# Shaping a minibinder for a NUDIX domain

The target is a NUDIX domain-containing protein from Bacillota: MHKVFGTKEDVEYTDREGAYLILVHDNQVGIIQTPKGFFLLGGGLENGESHIECIERECMEEAGCAVSVKGKICSAEAYCKHEIIGYFHPIQTYYIGELSSVVSTPSEKDHVFLWMEYDELKGKMYVDMQNWALEQCFKDADDK

The starting design is a 69-residue minibinder: QMSRKDMIKIIERVIERAKEEGDEELLKLFASDDFQDTLRKAMEGDDEDEEVNKELSELMKKVLDFVVR

In silico complex, binder last:
């Protein structure tokens, strides 16, 4: 499953490929709270890393935890304008996974790792692509 | 691929925003020797130098991590 947000214009875009984890435990999702809002664990690819390597690095940086990636759920991309970057093309791939261990307290000052029930989290992610990804992950729960 | 010229323009915009907002962590990155050396090589050097282009591209990824999630 892949979704495109916005409409591609005939301009040059800044591409950013990232990998993100829907971290699950029971009916809760592990997320990062920032001053801007709620985000999935993950981020942009660096240094030629794979998606799994990126997710492992970001989970350690953001939440101080080791994770087990179980599989790919979906992907999305957007064609948008960013107030600083200009024409911006984020490409995000979403995986489901579980905690392996808690290793340390994360050092990022304005980022708080927390668990939230999906029913409380639904529609509240700062990034529309991430709201859509959570819906794909929890389709059966929504249908009841 | 983003051109070297375009990467430098975006970096300059981010620096300006960081100064306006007082983003200490991002300003510390910009003040580092590695950042300054890479930027200087990119502005003064041959546009076709692939080692400099690679260094600038990786720096750009770090900069983008501060402005997007």
């Amino acid at each position: 499953m892949h979704k495109v947000f916005g409409t591609k214009e005939d301009v040059e875009y800044t591409d950013r490929e990232g990998a993100y984890l829907i971290l699950v435990h029971d009916n809760q999702v592990g997320i990062i709270q920032t001053p801007k809002g709620f985000f999935l664990l993950g981020g942009g690819l660096e240094n030629g890393e794979s998606h799994i390597e990126c997710i492992e690095r970001e989970c350690m940086e953001e939440a101080g935890c080791a994770v087990s990636v179980k599989g790919k759920i979906c992907s999305a991309e957007a064609y948008c304008k960013h107030e600083i970057i200009g024409y911006f093309h984020p490409i995000q791939t979403y995986y489901i996974g579980e905690l392996s261990s808690v290793v340390s307290t994360p050092s990022e000052k304005d980022h708080v790792f927390l668990w939230m029930e999906y029913d409380e989290l639904k529609g509240k992610m700062y990034v529309d692509m991430q709201n859509w990804a959570l819906e794909q992950c929890f389709k059966d729960a929504d249908d009841k | 691929q983003m051109s070297r010229k375009d990467m430098i323009k975006i970096i300059e915009r981010v620096i300006e925003r960081a100064k306006e907002e007082g983003d200490e962590e991002l300003l510390k990155l910009f003040a580092s020797d590695d950042f300054q050396d890479t930027l200087r090589k990119a502005m003064e050097g041959d546009d076709e130098d692939e080692e400099v282009n690679k260094e600038l591209s990786e720096l750009m990824k770090k900069v983008l991590d501060f402005v997007v999630r």

The binder's first and fourth helices and both termini meet a mixed surface on the target, including hydrophobic Ile84, Ile85 and Phe88, basic Arg16, and acidic Glu46 and Glu83. All structures and outcomes here come from a model's predictions, and none is measured. Each round mutates the current lead, initially the starting design.

## The C-terminal tail

What follows from leucine in place of Ile10, arginine in place of Lys61 and serine in place of Val68? The first two original residues only graze the target, while Val68 rests on its Arg16, His82 and Phe88. Computed binding drops sharply, and no reliable pose emerges. Serine may be too small and polar for that patch, though any of the three could be responsible.

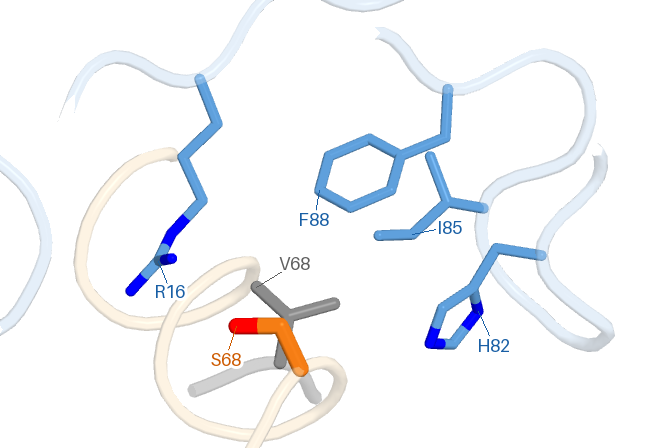
Serine in place of Val68 near target Arg16, His82 and Phe88, with the old side chain gray, the new orange and target residues blue. Each close-up shows one of several predicted models, with close polar atoms joined by dashes; the description keeps to bonds found in a majority of the models.

How about leucine in place of Val14, histidine in place of Lys61 and phenylalanine in place of Val67? The valines touch target Ile84 and Ile85 respectively; Lys61 is marginal. Computed binding hardly moves, so the current lead stays. Leu14 adds target Ile85 and Phe67 adds target His82, but the pose shifts and binder Glu58 loses a hydrogen bond, perhaps offsetting those gains.

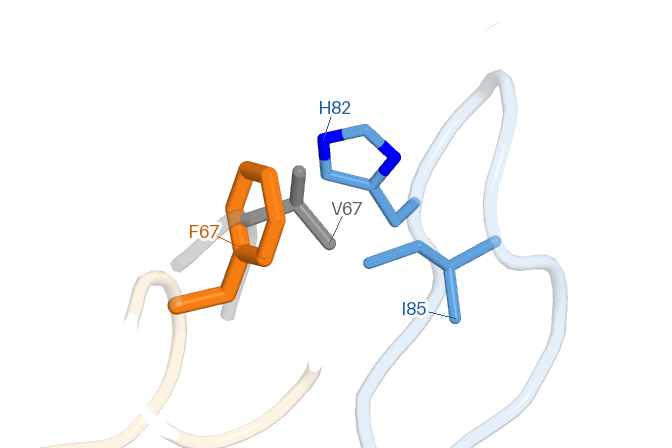
Phenylalanine in place of Val67 near target His82 and Ile85, with the old binder laid onto the new pose.

And valine in place of Ile10, with proline in place of Arg69? Ile10 brushes target Thr14 and Ile85. Arg69 forms a salt bridge with target Glu62, lies against its Phe39, and makes backbone hydrogen bonds to its Arg16 and Tyr20. The model sees little difference, and neither mutation is kept. Pro69 retains everything but the salt bridge, suggesting that bridge is dispensable.

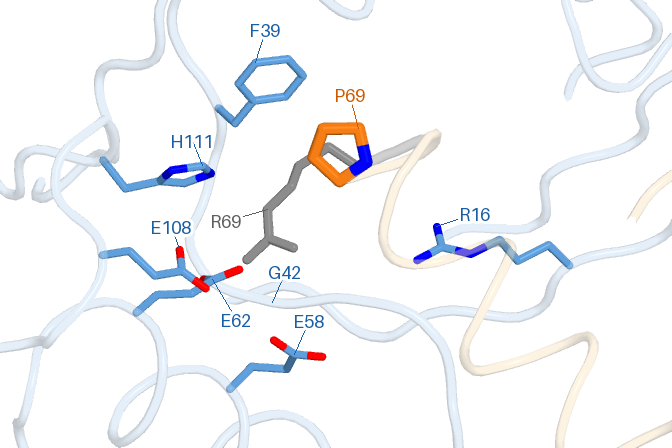
Proline in place of Arg69 near target Arg16, Phe39 and Glu62.

## The termini and their neighboring helices

What comes of isoleucine in place of Met2, lysine in place of Arg17 and threonine in place of Arg69? Met2 touches target Thr14, Arg17 meets target Glu83 and Ile84, and Arg69 holds the contacts just described. The trio is expected to help and becomes the current lead. Ile2 and Lys17 keep their partners, while Thr69 moves to target His111. New backbone hydrogen bonds, from binder Gln1 to target Glu12 and binder Val67 to target Lys36, may contribute.

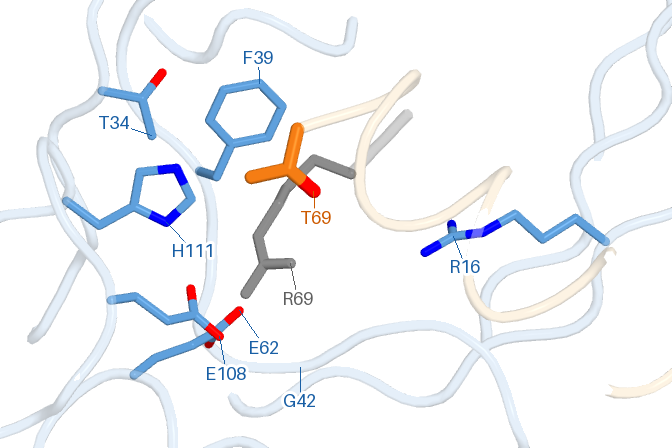
Threonine in place of Arg69 near target Arg16, Glu62 and His111.

How does the binder take valine in place of both Ile10 and Thr38, with asparagine in place of Asp65? Ile10 now rests on target Ile85, and Thr38 has no lasting contact. Asp65 pairs with target Arg16 but lies near the target's acidic Glu46 and Glu58. This variant is far less likely to bind, by the model, and is dropped. Without a dependable pose, the cause stays open.

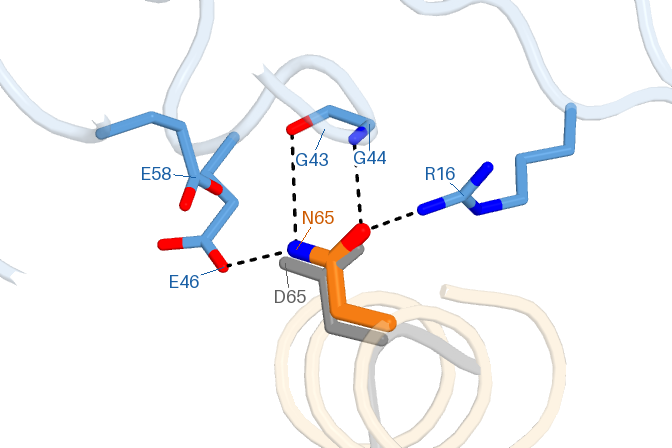
Asparagine in place of Asp65 near target Arg16, Glu46 and Glu58.

What about serine in place of Gln1 and arginine in place of Lys17? Gln1's backbone bonds to target Glu12, and Lys17 contacts target Glu83 and Ile84. Computed binding goes up, and both mutations carry forward. The contacts are unchanged and do not explain the gain.

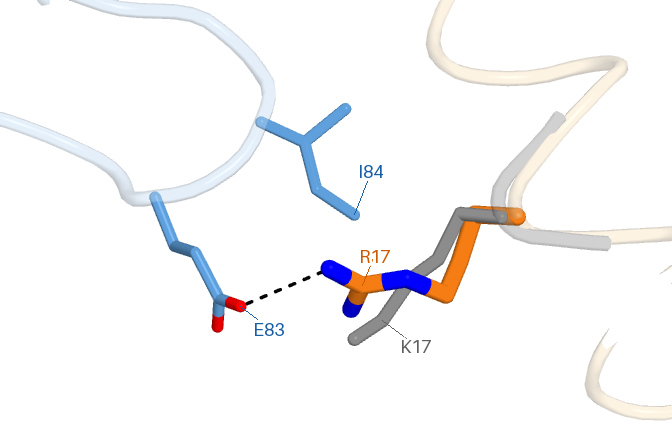
Arginine in place of Lys17 near target Glu83 and Ile84.

## The fourth helix and its flanks

Where do tyrosine in place of Ile10, lysine in place of Glu58 and arginine in place of Lys62 take us? The original residues respectively touch target Ile85, bond to the backbone of target Asn47, and form a salt bridge with target Glu46. The mutations are expected to hurt badly, and the model cannot place the binder reliably. Tyrosine may crowd the interface, and lysine cannot accept a hydrogen bond as glutamate can.

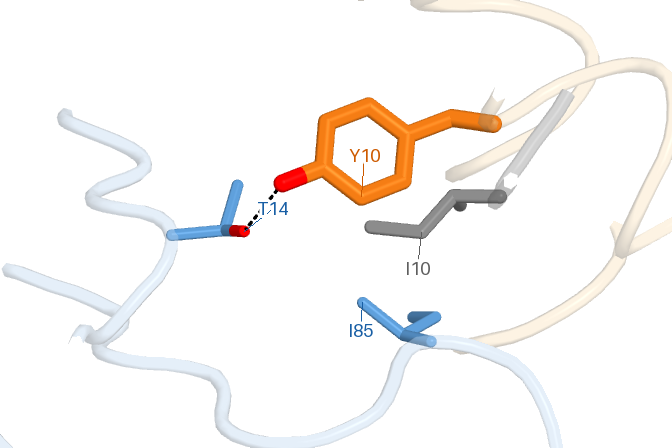
Tyrosine in place of Ile10 near target Thr14 and Ile85.

What happens with isoleucine in place of Val14, alanine in place of Val52, asparagine in place of Asp65 and proline in place of Thr69? Val14 skims target Ile84, Val52 has no steady partner, Asp65 sits among mixed charges, and Thr69 touches target His111. By the model, this design is more likely to bind, and it becomes the current lead.

Asn65 hydrogen-bonds to target Arg16, Glu46 and the Gly44 backbone, while Pro69 recovers target Arg16, Tyr20 and Phe39. A neutral amide plausibly suits both charges without repulsion, although the credit is shared. Asn65 alone therefore seems an unlikely explanation for its earlier poor showing.

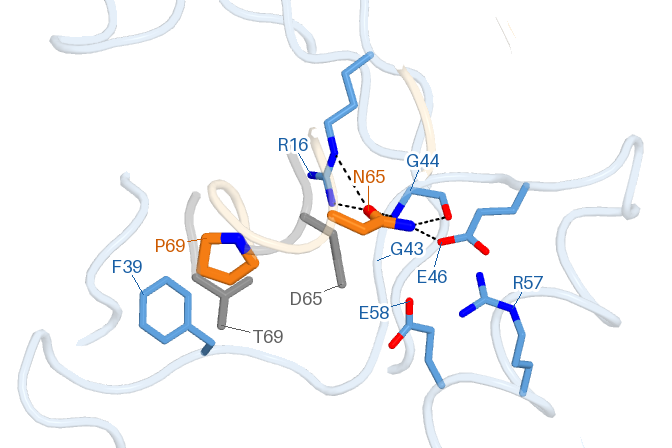
Asparagine in place of Asp65 and proline in place of Thr69 near target Arg16, Phe39, Gly44 and Glu46.

What of histidine in place of Met60, glutamine in place of Lys62 and isoleucine in place of Asn65? Met60 grazes target Thr14, Lys62 leans on target Glu46, and Asn65 makes those hydrogen bonds. Computed binding falls steeply, so the current lead stands. Gln62 loses contact and Ile65 merely touches target Glu46, probably leaving polar groups unsatisfied.

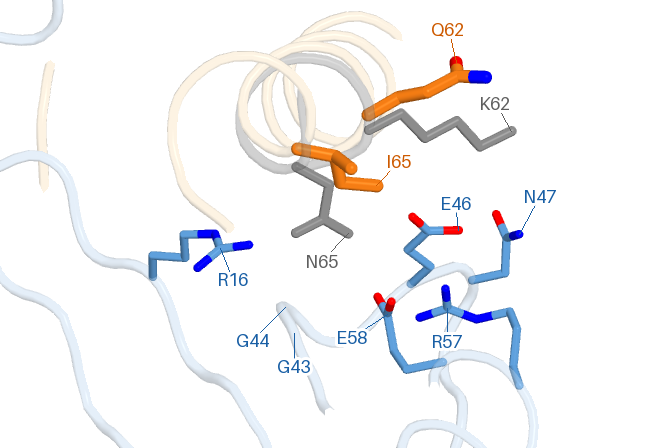
Isoleucine in place of Asn65 and glutamine in place of Lys62 near target Arg16, Gly44 and Glu46.

## The first helix

How do proline in place of Ile10, leucine in place of Ile14 and phenylalanine in place of Lys62 fare? The originals meet target Ile85, Ile84 (lightly) and Glu46 respectively. The model makes binding much less likely. Pro10 keeps its contact but may distort the helix. Phe62 finds no steady partner, and binder Glu58 and Asn65 lose their bonds to the target's backbone.

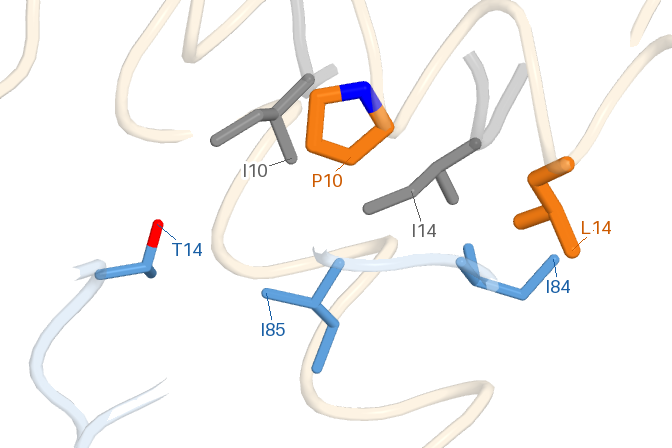
Proline in place of Ile10 and leucine in place of Ile14 near target Thr14, Ile84 and Ile85.

What results from valine in place of Ile10, alanine in place of Gly45 and serine in place of Asn53? Only Ile10 has a steady partner, target Ile85. Computed binding rises, giving a new current lead. Val10 keeps that contact, and binder Arg13 gains a hydrogen bond to the same residue's backbone. Valine may leave more room, but it brought no gain in earlier combinations, so the other mutations may matter.

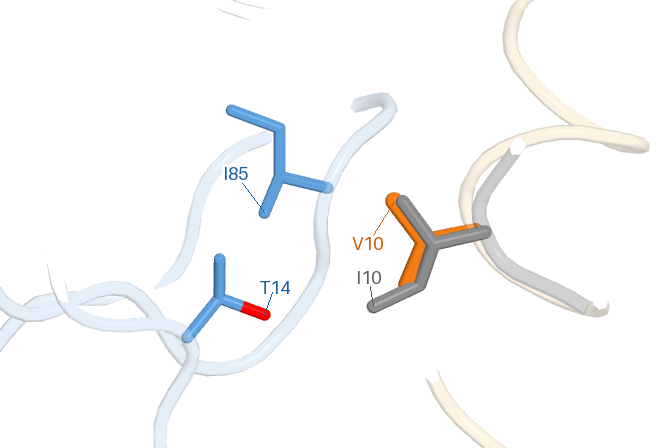
Valine in place of Ile10 near target Thr14 and Ile85.

And phenylalanine in place of Ile2, alanine in place of Val10, tryptophan in place of Ile14 and tyrosine in place of Leu64? Ile2 lies along target Glu12, Tyr13 and Thr14; the others cover target Ile84, Ile85 and Arg16. This set is expected to hurt greatly and is discarded. Trp14 and Tyr64 add hydrogen bonds, but the pose shifts and Phe2 and Ala10 largely disengage. Binder Arg13 loses its hydrogen bonds and Arg17 its salt bridge, suggesting that the added bulk displaces the helix.

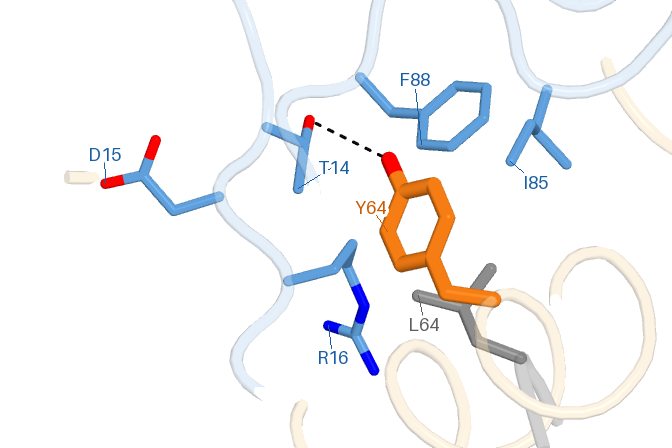
Tyrosine in place of Leu64 near target Thr14, Arg16 and Ile85.

## The edges of the interface

What do arginine in place of Ser1, tyrosine in place of Val10 and serine in place of Glu58 do? The originals contact target Glu12, Ile85 and Asn47 respectively. Computed binding plunges, with no trustworthy pose. Tyr10 again accompanies the loss of binder Glu58, so their effects cannot be separated.

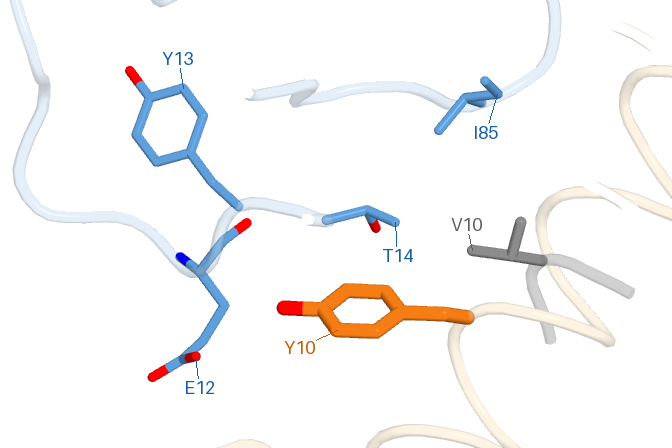
Tyrosine in place of Val10 near target Thr14 and Ile85.

What about glycine in place of Asp6 and lysine in place of Arg40, neither originally in steady contact? Binding is about as likely as before, by the model, and the current lead remains. Binder Ser3 gains hydrogen bonds to target Glu12 while Ile2 loses target Tyr13, possibly an even trade.

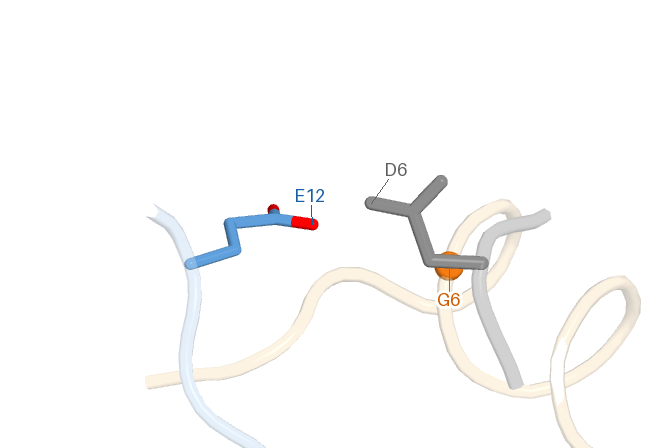
Glycine in place of Asp6 near target Glu12.

And leucine in place of Ile2, again with lysine in place of the noncontacting Arg40? Ile2 packs along target Glu12 to Thr14 and pairs its backbone with target Tyr13. Computed binding holds level, and neither mutation is adopted. Leu2 keeps the packing without the backbone bond, suggesting that either aliphatic side chain serves.

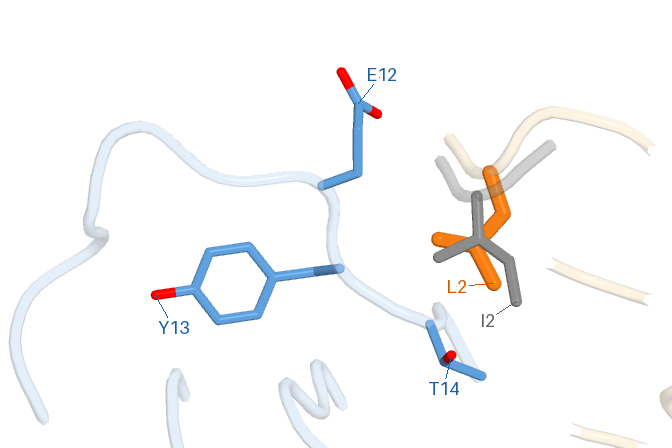
Leucine in place of Ile2 near target Glu12, Tyr13 and Thr14.

What follows from isoleucine in place of Arg13, valine in place of Ile14, asparagine in place of Lys61 and glutamate in place of Pro69? Arg13 bonds to the backbone of target Ile84 and Ile85, Ile14 touches that Ile84, Lys61 is peripheral, and Pro69 meets target Arg16, Tyr20 and Phe39. The variant is far less likely to bind, by the model, and has no credible pose. Isoleucine cannot supply arginine's hydrogen bonds, which is one possible cause.

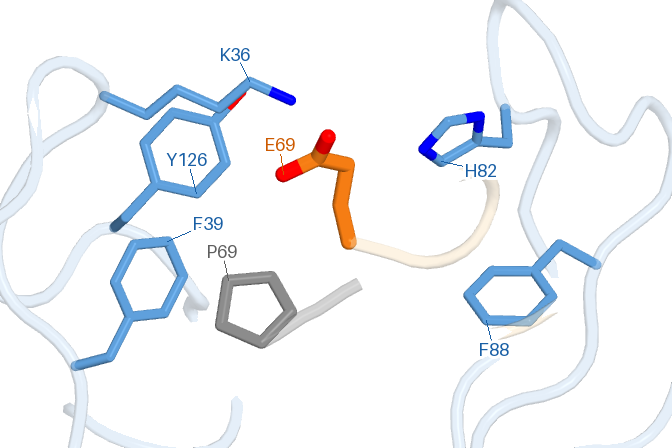
Glutamate in place of Pro69 near target Lys36, Phe39 and His82, with the variant laid onto the earlier design's pose.

## What the target wants

The best design comes from round eleven, with a confidently modelled interface and far better computed binding than the start: SISRKDMIKVIERIIERAKEEGDEELLKLFASDDFQDTLRKAMEADDEDEEASKELSELMKKVLNFVVP

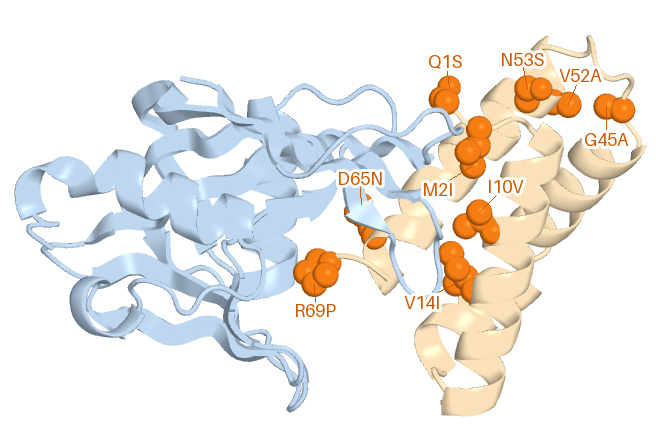
The final complex, with the target pale blue, the binder pale orange and side chains that differ from the start as orange spheres.

The predictions favor moderately sized aliphatic side chains at binder positions 10, 14, 64, 67 and 68, covering target Ile84, Ile85 and Phe88, and another at position 2 beside target Thr14. Around this core, they favor binder Arg13 bonding to the target's backbone, Arg17 pairing with target Glu83, Glu58 reaching target Asn47, and Lys62 beside target Glu46. Neutral, polar Asn65 suits the gap between target Arg16 and Glu46, while Pro69 offers packing and backbone hydrogen bonds.

They argue against tyrosine or proline at position 10, several bulky additions at once, serine at 68, and stripping hydrogen bonds from positions 13, 58 or 65. Because the mutations always come in groups, these preferences remain inferences.